# Substitutions in a nanobody against a heavy-metal-associated domain protein

The target was a heavy-metal-associated domain-containing protein from Roseovarius sp. A-2, possibly only part of the full protein.

Target sequence: MGTTHLKIAIEGMTCASCVGRVESTLADVDGVRDVSVNLASESAQMDVAEGTDFTQIATALESIGYPLRSRTVKLTLTSMSCASCVSRVDRALGALPGVLDVNVNLASESATVTIADGVVTPQELLTAT

Starting nanobody: QVQLVESGGGLVRTGGSLRLSCAASGSILYNSPVKWYRQAPGLQREWIATIYRKRPAVYASSVEGRFTGSRENEETVYLYLNNLEPEDTAVYYCEVYDVDTNRYYWGQGTQVTVSS

In silico complex, binder last:
């Protein structure tokens, strides 16, 4: 268990000074190393240490004006039987890189998961449950 | 047909406060984060806040400490604007992603004008 390589899209990054702020901001996040920002592709790449909370990366970028584009996926959960299942599913989904927010609804046996575009896929969400 | 309605704008003096609302029927606000943007005349639209379902809200540095977002219920989200300055004059918009149509929606905006 070591590091995970991430590539994230950062819309609105149009100037060289933007690159420097993004690089410095990401490099200051605990567990993030080897940050490389590409202005032409409007993306950042980095290595993220095991146990790093992806929402710390998202919050850091948001704080300097670069919120990540996100979307929400609704998953149907099978075999939900109790409140402790809610907590387990919440934790499993929230641990995936690219997940920004999780809301598990026991009554409807579903979860809505907010994800950063291009970092995690709906299929990866289903596999983790 | 998703309809988001921003309201609560108006004219206020420097130092004043307003409460903006983002409202929609159905579950669109319940399922997704609500983002707030503003656009002053002649400027690019500026992101100012994201109000998550479970995660703590996040604010742009230009408004942090002065603006606070909250969810009132499944159909309404508020943005409280405190200690307003003339530079806060803008049309304010909310934006949300709809899981059913896989599209982003925003309303027509609400005007905030701060006089000196």
């Amino acid at each position: 268990m070591g590091t995970t390589h991430l590539k994230i899209a950062i819309e609105g990054m149009t100037c060289a000074s933007c690159v420097g702020r993004v690089e410095s901001t990401l490099a200051d996040v605990d567990g993030v190393r080897d940050v490389s920002v590409n202005l032409a592709s409007e993306s950042a790449q980095m290595d993220v240490a095991e146990g790093t909370d992806f929402t710390q990366i998202a919050t850091a970028l948001e704080s300097i004006g670069y919120p990540l584009r996100s979307r929400t996926v609704k998953l149907t959960l099978t075999s939900m039987s109790c409140a402790s299942c809610v907590s387990r599913v919440d934790r499993a989904l929230g641990a995936l890189p690219g997940v920004l927010d999780v809301n598990v609804n026991l009554a409807s046996e579903s979860a809505t998961v907010t994800i950063a575009d291009g970092v995690v896929t709906p299929q990866e969400l289903l596999t983790a449950t | 047909q998703v309809q988001l309605v921003e309201s609560g704008g108006g004219l206020v003096r420097t130092g004043g406060s307003l409460r903006l609302s983002c409202a929609a029927s159905g579950s669109i606000l319940y399922n997704s984060p609500v983002k707030w943007y503003r656009q002053a005349p002649g400027l690019q639209r500026e992101w100012i806040a994201t109000i998550y379902r479970k995660r703590p809200a996040v604010y742009a540095s230009s408004v942090e400490g002065r603006f606070t977002g909250s969810r009132e219920n499944e159909e309404t989200v508020y943005l409280y604007l405190n200690n307003l300055e003339p530079e806060d004059t803008a049309v304010y918009y909310c934006e949300v992603y709809d899981v059913d149509t896989n599209r982003y929606y925003w309303g027509q905006g609400t005007q905030v004008t701060v006089s000196s």

The site spanned a helix bearing Glu62, a loop bearing Pro67, and strands that included Thr72, Asp101 and Thr114. Numbering ran sequentially along each chain, without an antibody scheme. All structures and outcomes here came from computation, and no affinity was measured. Each mutant was made from, and compared with, the best design so far, called the incumbent.

## K54Q

Binder Lys54, in CDR2, only grazed target Asp101 and Val102. K54Q was predicted to be unfavorable for binding. The mutant could not be placed reliably on the target. Losing a positive charge near Asp101 may have mattered, though such faint contacts explained little.

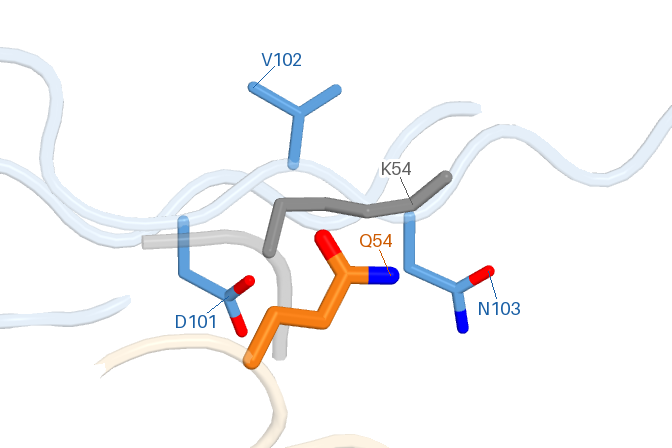
K54Q near target Asp101, Val102 and Asn103, with the old side chain gray, the new one orange and target residues blue. Dashes in these pictures mark polar contacts in a single prediction; only those that persist from model to model count as bonds in the text.

## N31E+P33A

In CDR1, Asn31 brushed target Thr112, and Pro33 rested against target Thr114. The binder with N31E+P33A was a stronger predicted hit and became the incumbent.

Glu31 formed a salt bridge with target Lys74, while Ala33 lightly touched target Thr72 and Thr114. Binder Arg55 also gained contact with target Asp101. The charge pair and a less constrained backbone were both plausible contributors, but this mutant could not separate them.

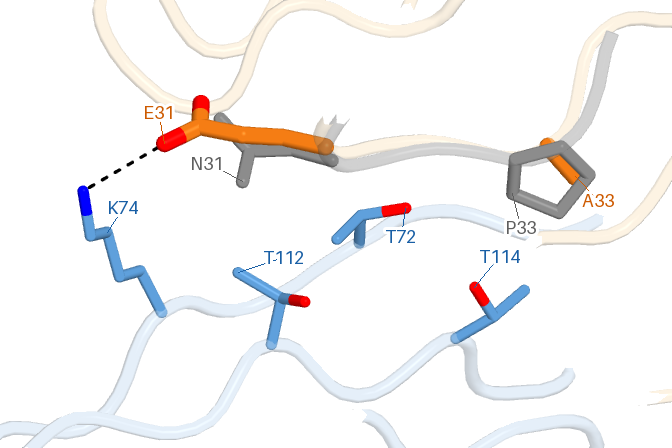
N31E+P33A beside target Thr72, Lys74, Thr112 and Thr114.

## A33P+K54R+Y97G+V99A

Ala33 lay lightly against target Thr72 and Thr114. Lys54 made a backbone hydrogen bond to target Asp101 and touched Asn103. In CDR3, Tyr97 covered target Arg71 and Thr72, and Val99 also met Thr72.

Modelled binding deteriorated sharply versus the incumbent, and no dependable pose emerged. Stiffening CDR1 while stripping side chains from CDR3 may have disturbed both loops, but no single substitution could be blamed.

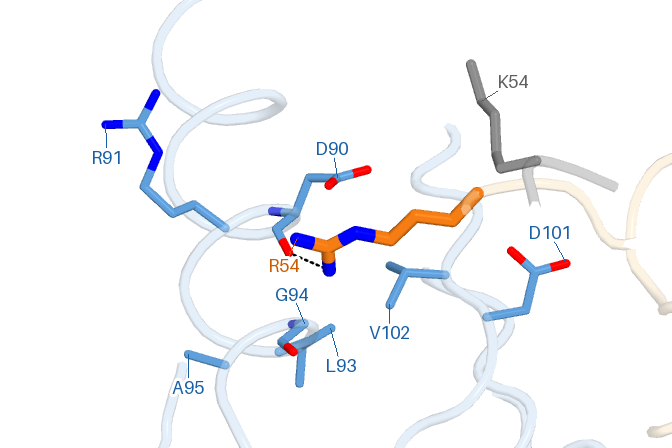
K54R with target Asp90, Arg91, Leu93, Gly94, Ala95, Asp101 and Val102.

## S32Y+Y97S+V99A+D100N

Ser32 hydrogen-bonded to target Thr72, Tyr97 leaned on target Arg71 and Thr72, and Val99 touched Thr72. Asp100 had no stable partner. The combination seemed to enhance predicted affinity greatly, and all four substitutions were carried forward.

Tyr32 spread over target Thr72, Lys74 and Thr112. Ser97 and Ala99 both lay against target Arg71 and made backbone-to-backbone hydrogen bonds with Thr72. Ala99 and Asn100 touched target Val73, and Asn100 bonded to the Lys74 backbone. Binder Ala33 gained a backbone hydrogen bond to Thr72, and binder Asn102 a hydrogen bond to Arg71, while Lys35 and Tyr104 lost bonds to the target's Leu68 and Ser70 backbones, respectively.

Smaller side chains probably let CDR3 approach closely enough to pair with the target strand, although the gain belonged to the set as a whole.

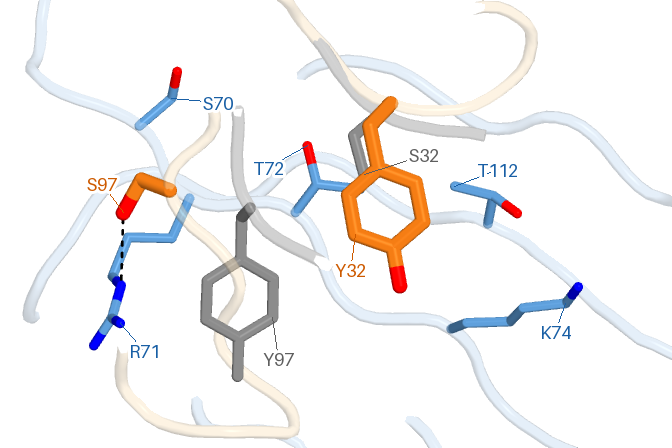
Y97S and S32Y beside target Ser70, Arg71, Thr72, Lys74 and Thr112, with the old binder laid onto the new pose.

## Y32R+Y52F+N102A+Y104H

Tyr32 covered target Thr72, Lys74 and Thr112, and CDR2 Tyr52 met target Asp101 and Thr114. Asn102 hydrogen-bonded to target Arg71, while Tyr104 skimmed target Arg69, Arg71 and Asp117.

In the prediction, these substitutions appeared to impair binding severely, leaving the pose uncertain. Arg32 would have brought positive charge close to target Lys74, and Ala102 could not supply a side-chain hydrogen bond. Either might have contributed.

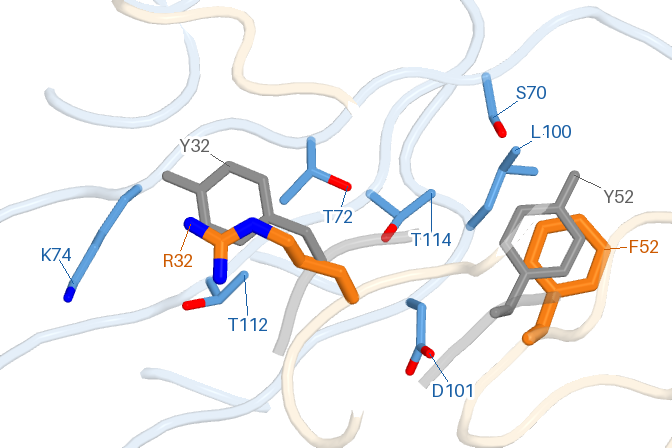
Y52F and Y32R with target Ser70, Thr72, Lys74, Leu100, Asp101, Thr112 and Thr114.

## E31I+Y32F

Glu31 paired with target Lys74 and touched Thr112, next to Tyr32 on target Thr72, Lys74 and Thr112. E31I+Y32F was computed to be strongly unfavorable for binding.

Ile31 retained only the Thr112 contact, and Phe32 only the Thr72 contact, so neither engaged Lys74. This polar patch seemed poorly served by purely hydrophobic side chains, though the lost charge and lost hydroxyl could not be weighed separately.

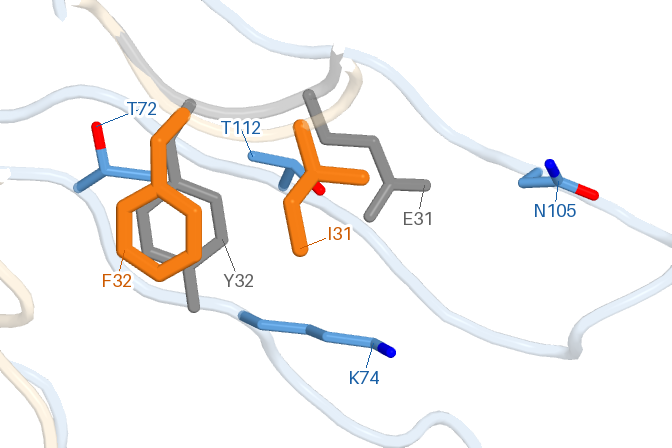
Y32F and E31I beside target Thr72, Lys74, Asn105 and Thr112.

## K35R+Y52Q+D98E+Y104F

Binder Lys35 formed a salt bridge with target Glu11, and Tyr52 rested on target Asp101 and Thr114. Asp98 grazed target Thr72, and Tyr104 was loosely near target Arg69, Arg71 and Asp117. This binder was a much weaker predicted hit than the incumbent.

Arg35 kept the salt bridge and bonded to the target's Ser70 backbone. Gln52 traded the ring's packing for a hydrogen bond to target Glu62. Glu98 made a backbone hydrogen bond to target Arg71, which Phe104 just brushed. Binder Arg53 gained a salt bridge with target Asp101 but lost its backbone bond there, and the bonds from Ala33 to target Thr72 and from Tyr37 to target Glu11 disappeared. The new polar contacts apparently did not compensate for the disturbed fit.

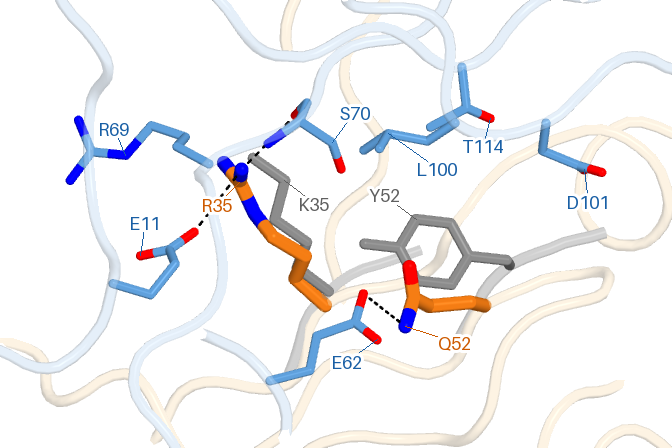
K35R and Y52Q with target Glu11, Glu62, Arg69, Ser70, Leu100, Asp101 and Thr114.

## V58K

Val58, in CDR2, sat against Glu62 on the target helix. With V58K, modelled binding improved, and the mutant became the incumbent.

Lys58 still lay against Glu62, and framework Gln44 gained a hydrogen bond to target Thr14. No salt bridge appeared at position 58. A more polar side chain may simply have suited this acidic neighbor better than valine did.

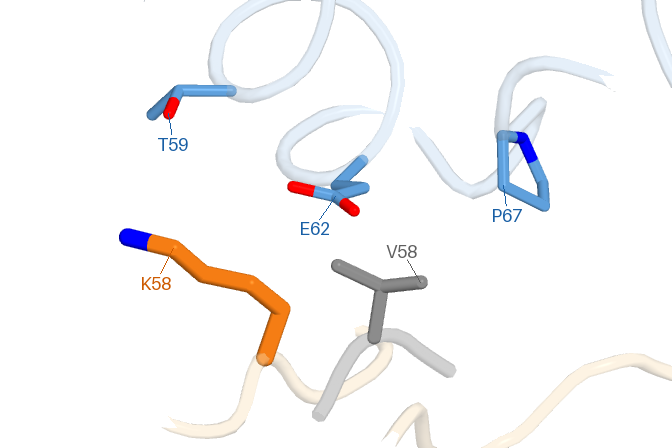
V58K beside target Thr59, Glu62 and Pro67.

## K58H

Lys58 contacted target Glu62. K58H seemed to leave predicted affinity intact, and the incumbent was retained. His58 made the same contact. Because histidine is usually mostly uncharged, the tie suggested that a full positive charge was not essential here.

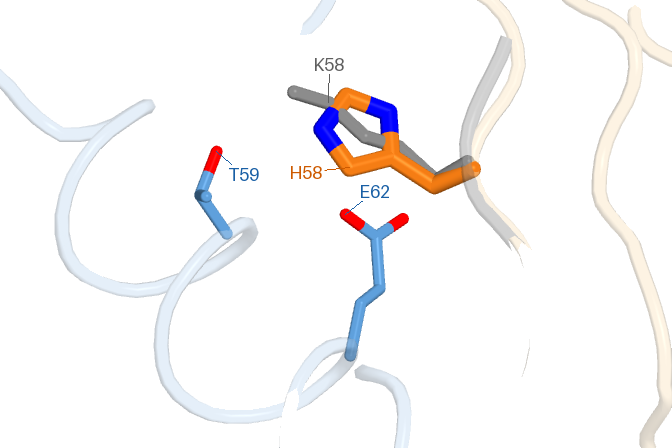
K58H beside target Thr59 and Glu62.

## E31N

Glu31 held the salt bridge to target Lys74 and touched Thr112. E31N appeared to impair binding in the model.

Asn31 kept Thr112 and hydrogen-bonded to target Asn103, but the salt bridge was gone. Tyr32 also lost contact with Lys74, Asp98 lost its backbone bond to target Arg71, and binder Glu95 came near the like-charged target Glu11. This isolated reversion supported a role for the acid at position 31, probably in holding CDR1 against Lys74.

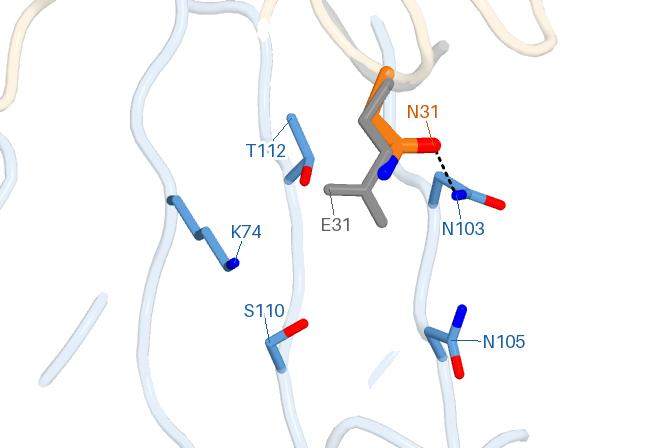
E31N with target Lys74, Asn103, Asn105, Ser110 and Thr112.

## Y32S+S97Y+A99Y+N102D

Tyr32 lay across target Thr72, Lys74 and Thr112. Ser97 and Ala99 touched target Arg71 and paired with the Thr72 backbone, Ala99 also met Val73, and Asn102 bonded to Arg71. The set was predicted to be unfavorable for binding.

Tyr97 contacted target Arg71 and Thr72, and Tyr99 contacted Thr72 and Lys74, but the backbone pairing vanished, as did Ala33's bond to Thr72. Ser32 only grazed Thr72, and Asp102 only grazed Arg71 despite their opposite charges. The bulky rings may have held CDR3 away from the strand.

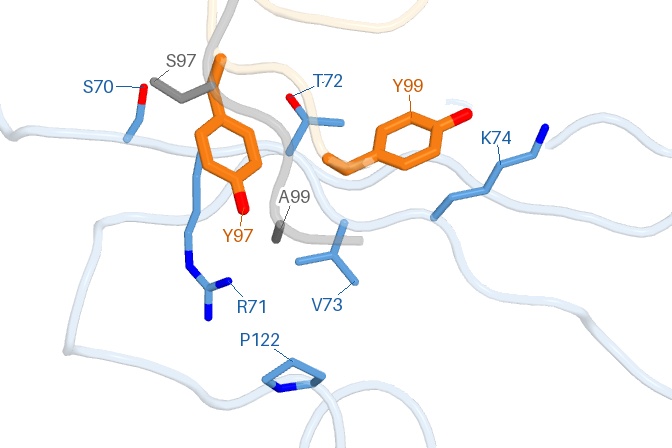
A99Y and S97Y with target Ser70, Arg71, Thr72, Val73, Lys74 and Pro122.

## S97T

Ser97 nestled against target Arg71 and bonded backbone-to-backbone with Thr72. The binder with S97T was a far weaker predicted hit, with no trustworthy placement on the target.

Threonine added only a methyl group, yet the larger tyrosine had allowed a pose in other designs. Branching right beside the backbone may therefore have been the difficulty, more than size alone.

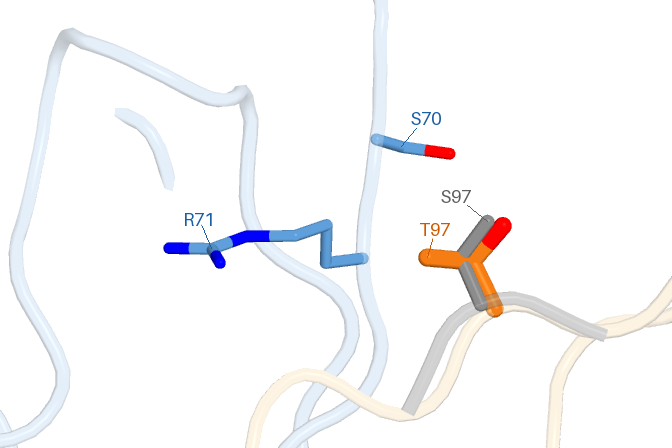
S97T beside target Ser70 and Arg71.

## E31Y+Y52I+R53Y+R55L

Glu31 engaged target Lys74 and Thr112. Tyr52 hydrogen-bonded to target Glu62 and touched Asp101 and Thr114. Arg53 and Arg55 made backbone hydrogen bonds to target Asp101. Arg53 also met target Asn103, while Arg55 bonded to target Thr59 and formed a salt bridge with Glu62.

Computed binding deteriorated steeply versus the incumbent, and the pose was unresolved. Removing complementary charges from both CDR1 and CDR2 was a likely cause, with individual shares unknown.

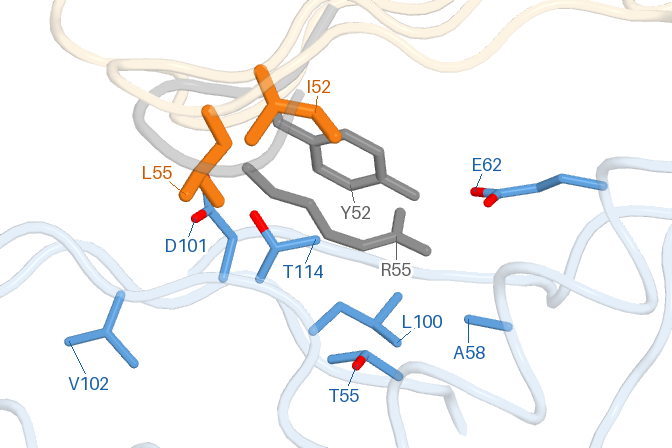
R55L and Y52I with target Thr55, Ala58, Glu62, Leu100, Asp101, Val102 and Thr114, with the mutant laid onto the earlier design's pose.

## A33P

Ala33 made a backbone hydrogen bond to target Thr72. A33P seemed to diminish predicted affinity greatly.

Pro33 rested on target Thr114 instead. Tyr32 lost target Lys74, Tyr52 lost Thr114, and Arg53 lost its backbone bond to Asp101. Proline lacks a backbone amide hydrogen and restricts loop shape, which could explain both the missing Thr72 bond and the wider shifts.

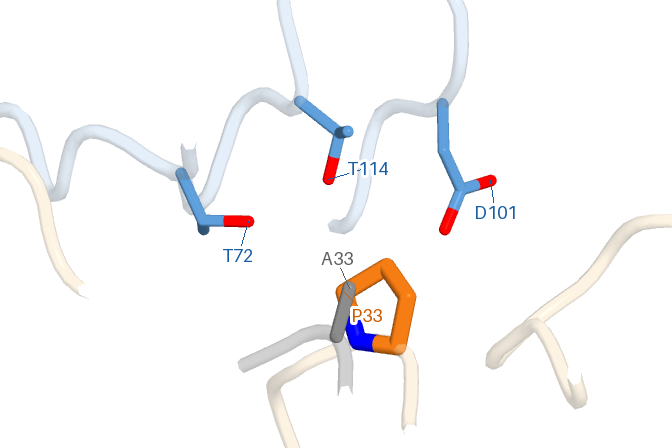
A33P beside target Thr72, Asp101 and Thr114.

## R55F+K58Y+D98Q+A99M

Arg55 engaged target Thr59, Glu62 and Asp101, and Lys58 also touched Glu62. Asp98 made a backbone hydrogen bond to target Arg71. Ala99 fitted against target Arg71 and Val73 while pairing with Thr72.

Together, the substitutions appeared to impair modelled binding severely, and no credible pose was found. Loss of the Glu62 salt bridge and crowding at position 99 were both possible reasons.

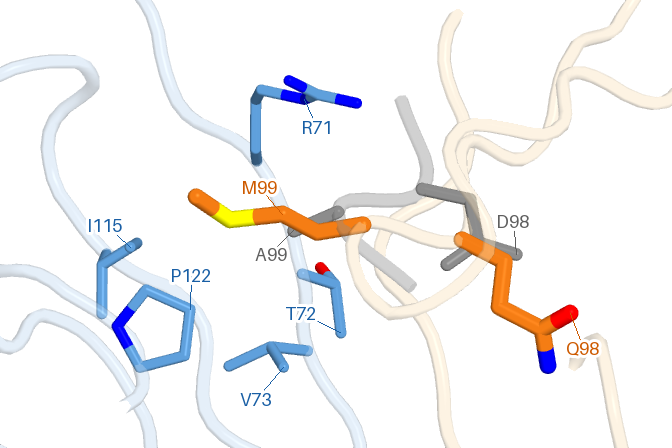
A99M and D98Q with target Arg71, Thr72, Val73, Ile115 and Pro122.

## The best design and what the target favored

The best design carried N31E+S32Y+P33A+V58K+Y97S+V99A+D100N. Its interface was modelled with confidence, and its predicted binding was far better than that of the start.

Final nanobody: QVQLVESGGGLVRTGGSLRLSCAASGSILYEYAVKWYRQAPGLQREWIATIYRKRPAKYASSVEGRFTGSRENEETVYLYLNNLEPEDTAVYYCEVSDANTNRYYWGQGTQVTVSS

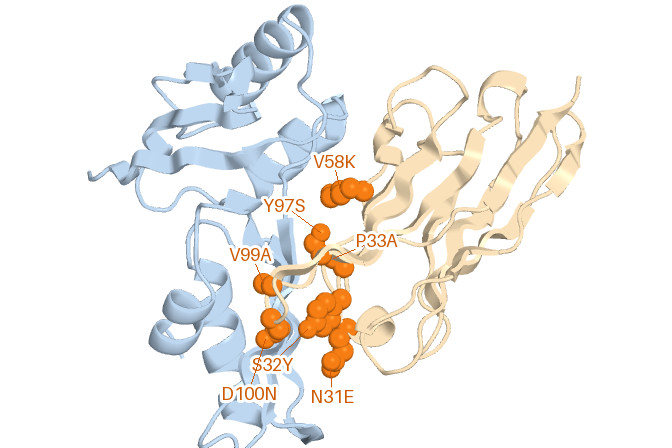
The final complex, with the target pale blue, the binder pale orange and side chains that differ from the start as orange spheres.

The predictions favored close backbone contact with the target strand from Arg71 to Lys74. In CDR3, that went with serine at 97, alanine at 99 and asparagines at 100 and 102. In CDR1, they favored an acid at 31 facing target Lys74, tyrosine at 32 and alanine at 33. Single substitutions supported Glu31, Ala33 and Ser97, while the rest were tested only in groups.

In CDR2, the preferred design kept Tyr52 and basic residues at 53 to 55 around target Glu62 and Asp101, and position 58 did equally well with lysine or histidine. Binder Lys35 and Tyr37 held target Glu11, and framework Trp47 covered target Glu62, Gly65 and Pro67, though these contacts were not tested in isolation.

The predictions argued against proline at 33, threonine at 97, glutamine at 54 and loss of the charge at 31. Less directly, they disfavored bulk at 99 and hydrophobic replacements for the charged and hydrogen-bonding side chains of CDR1 and CDR2.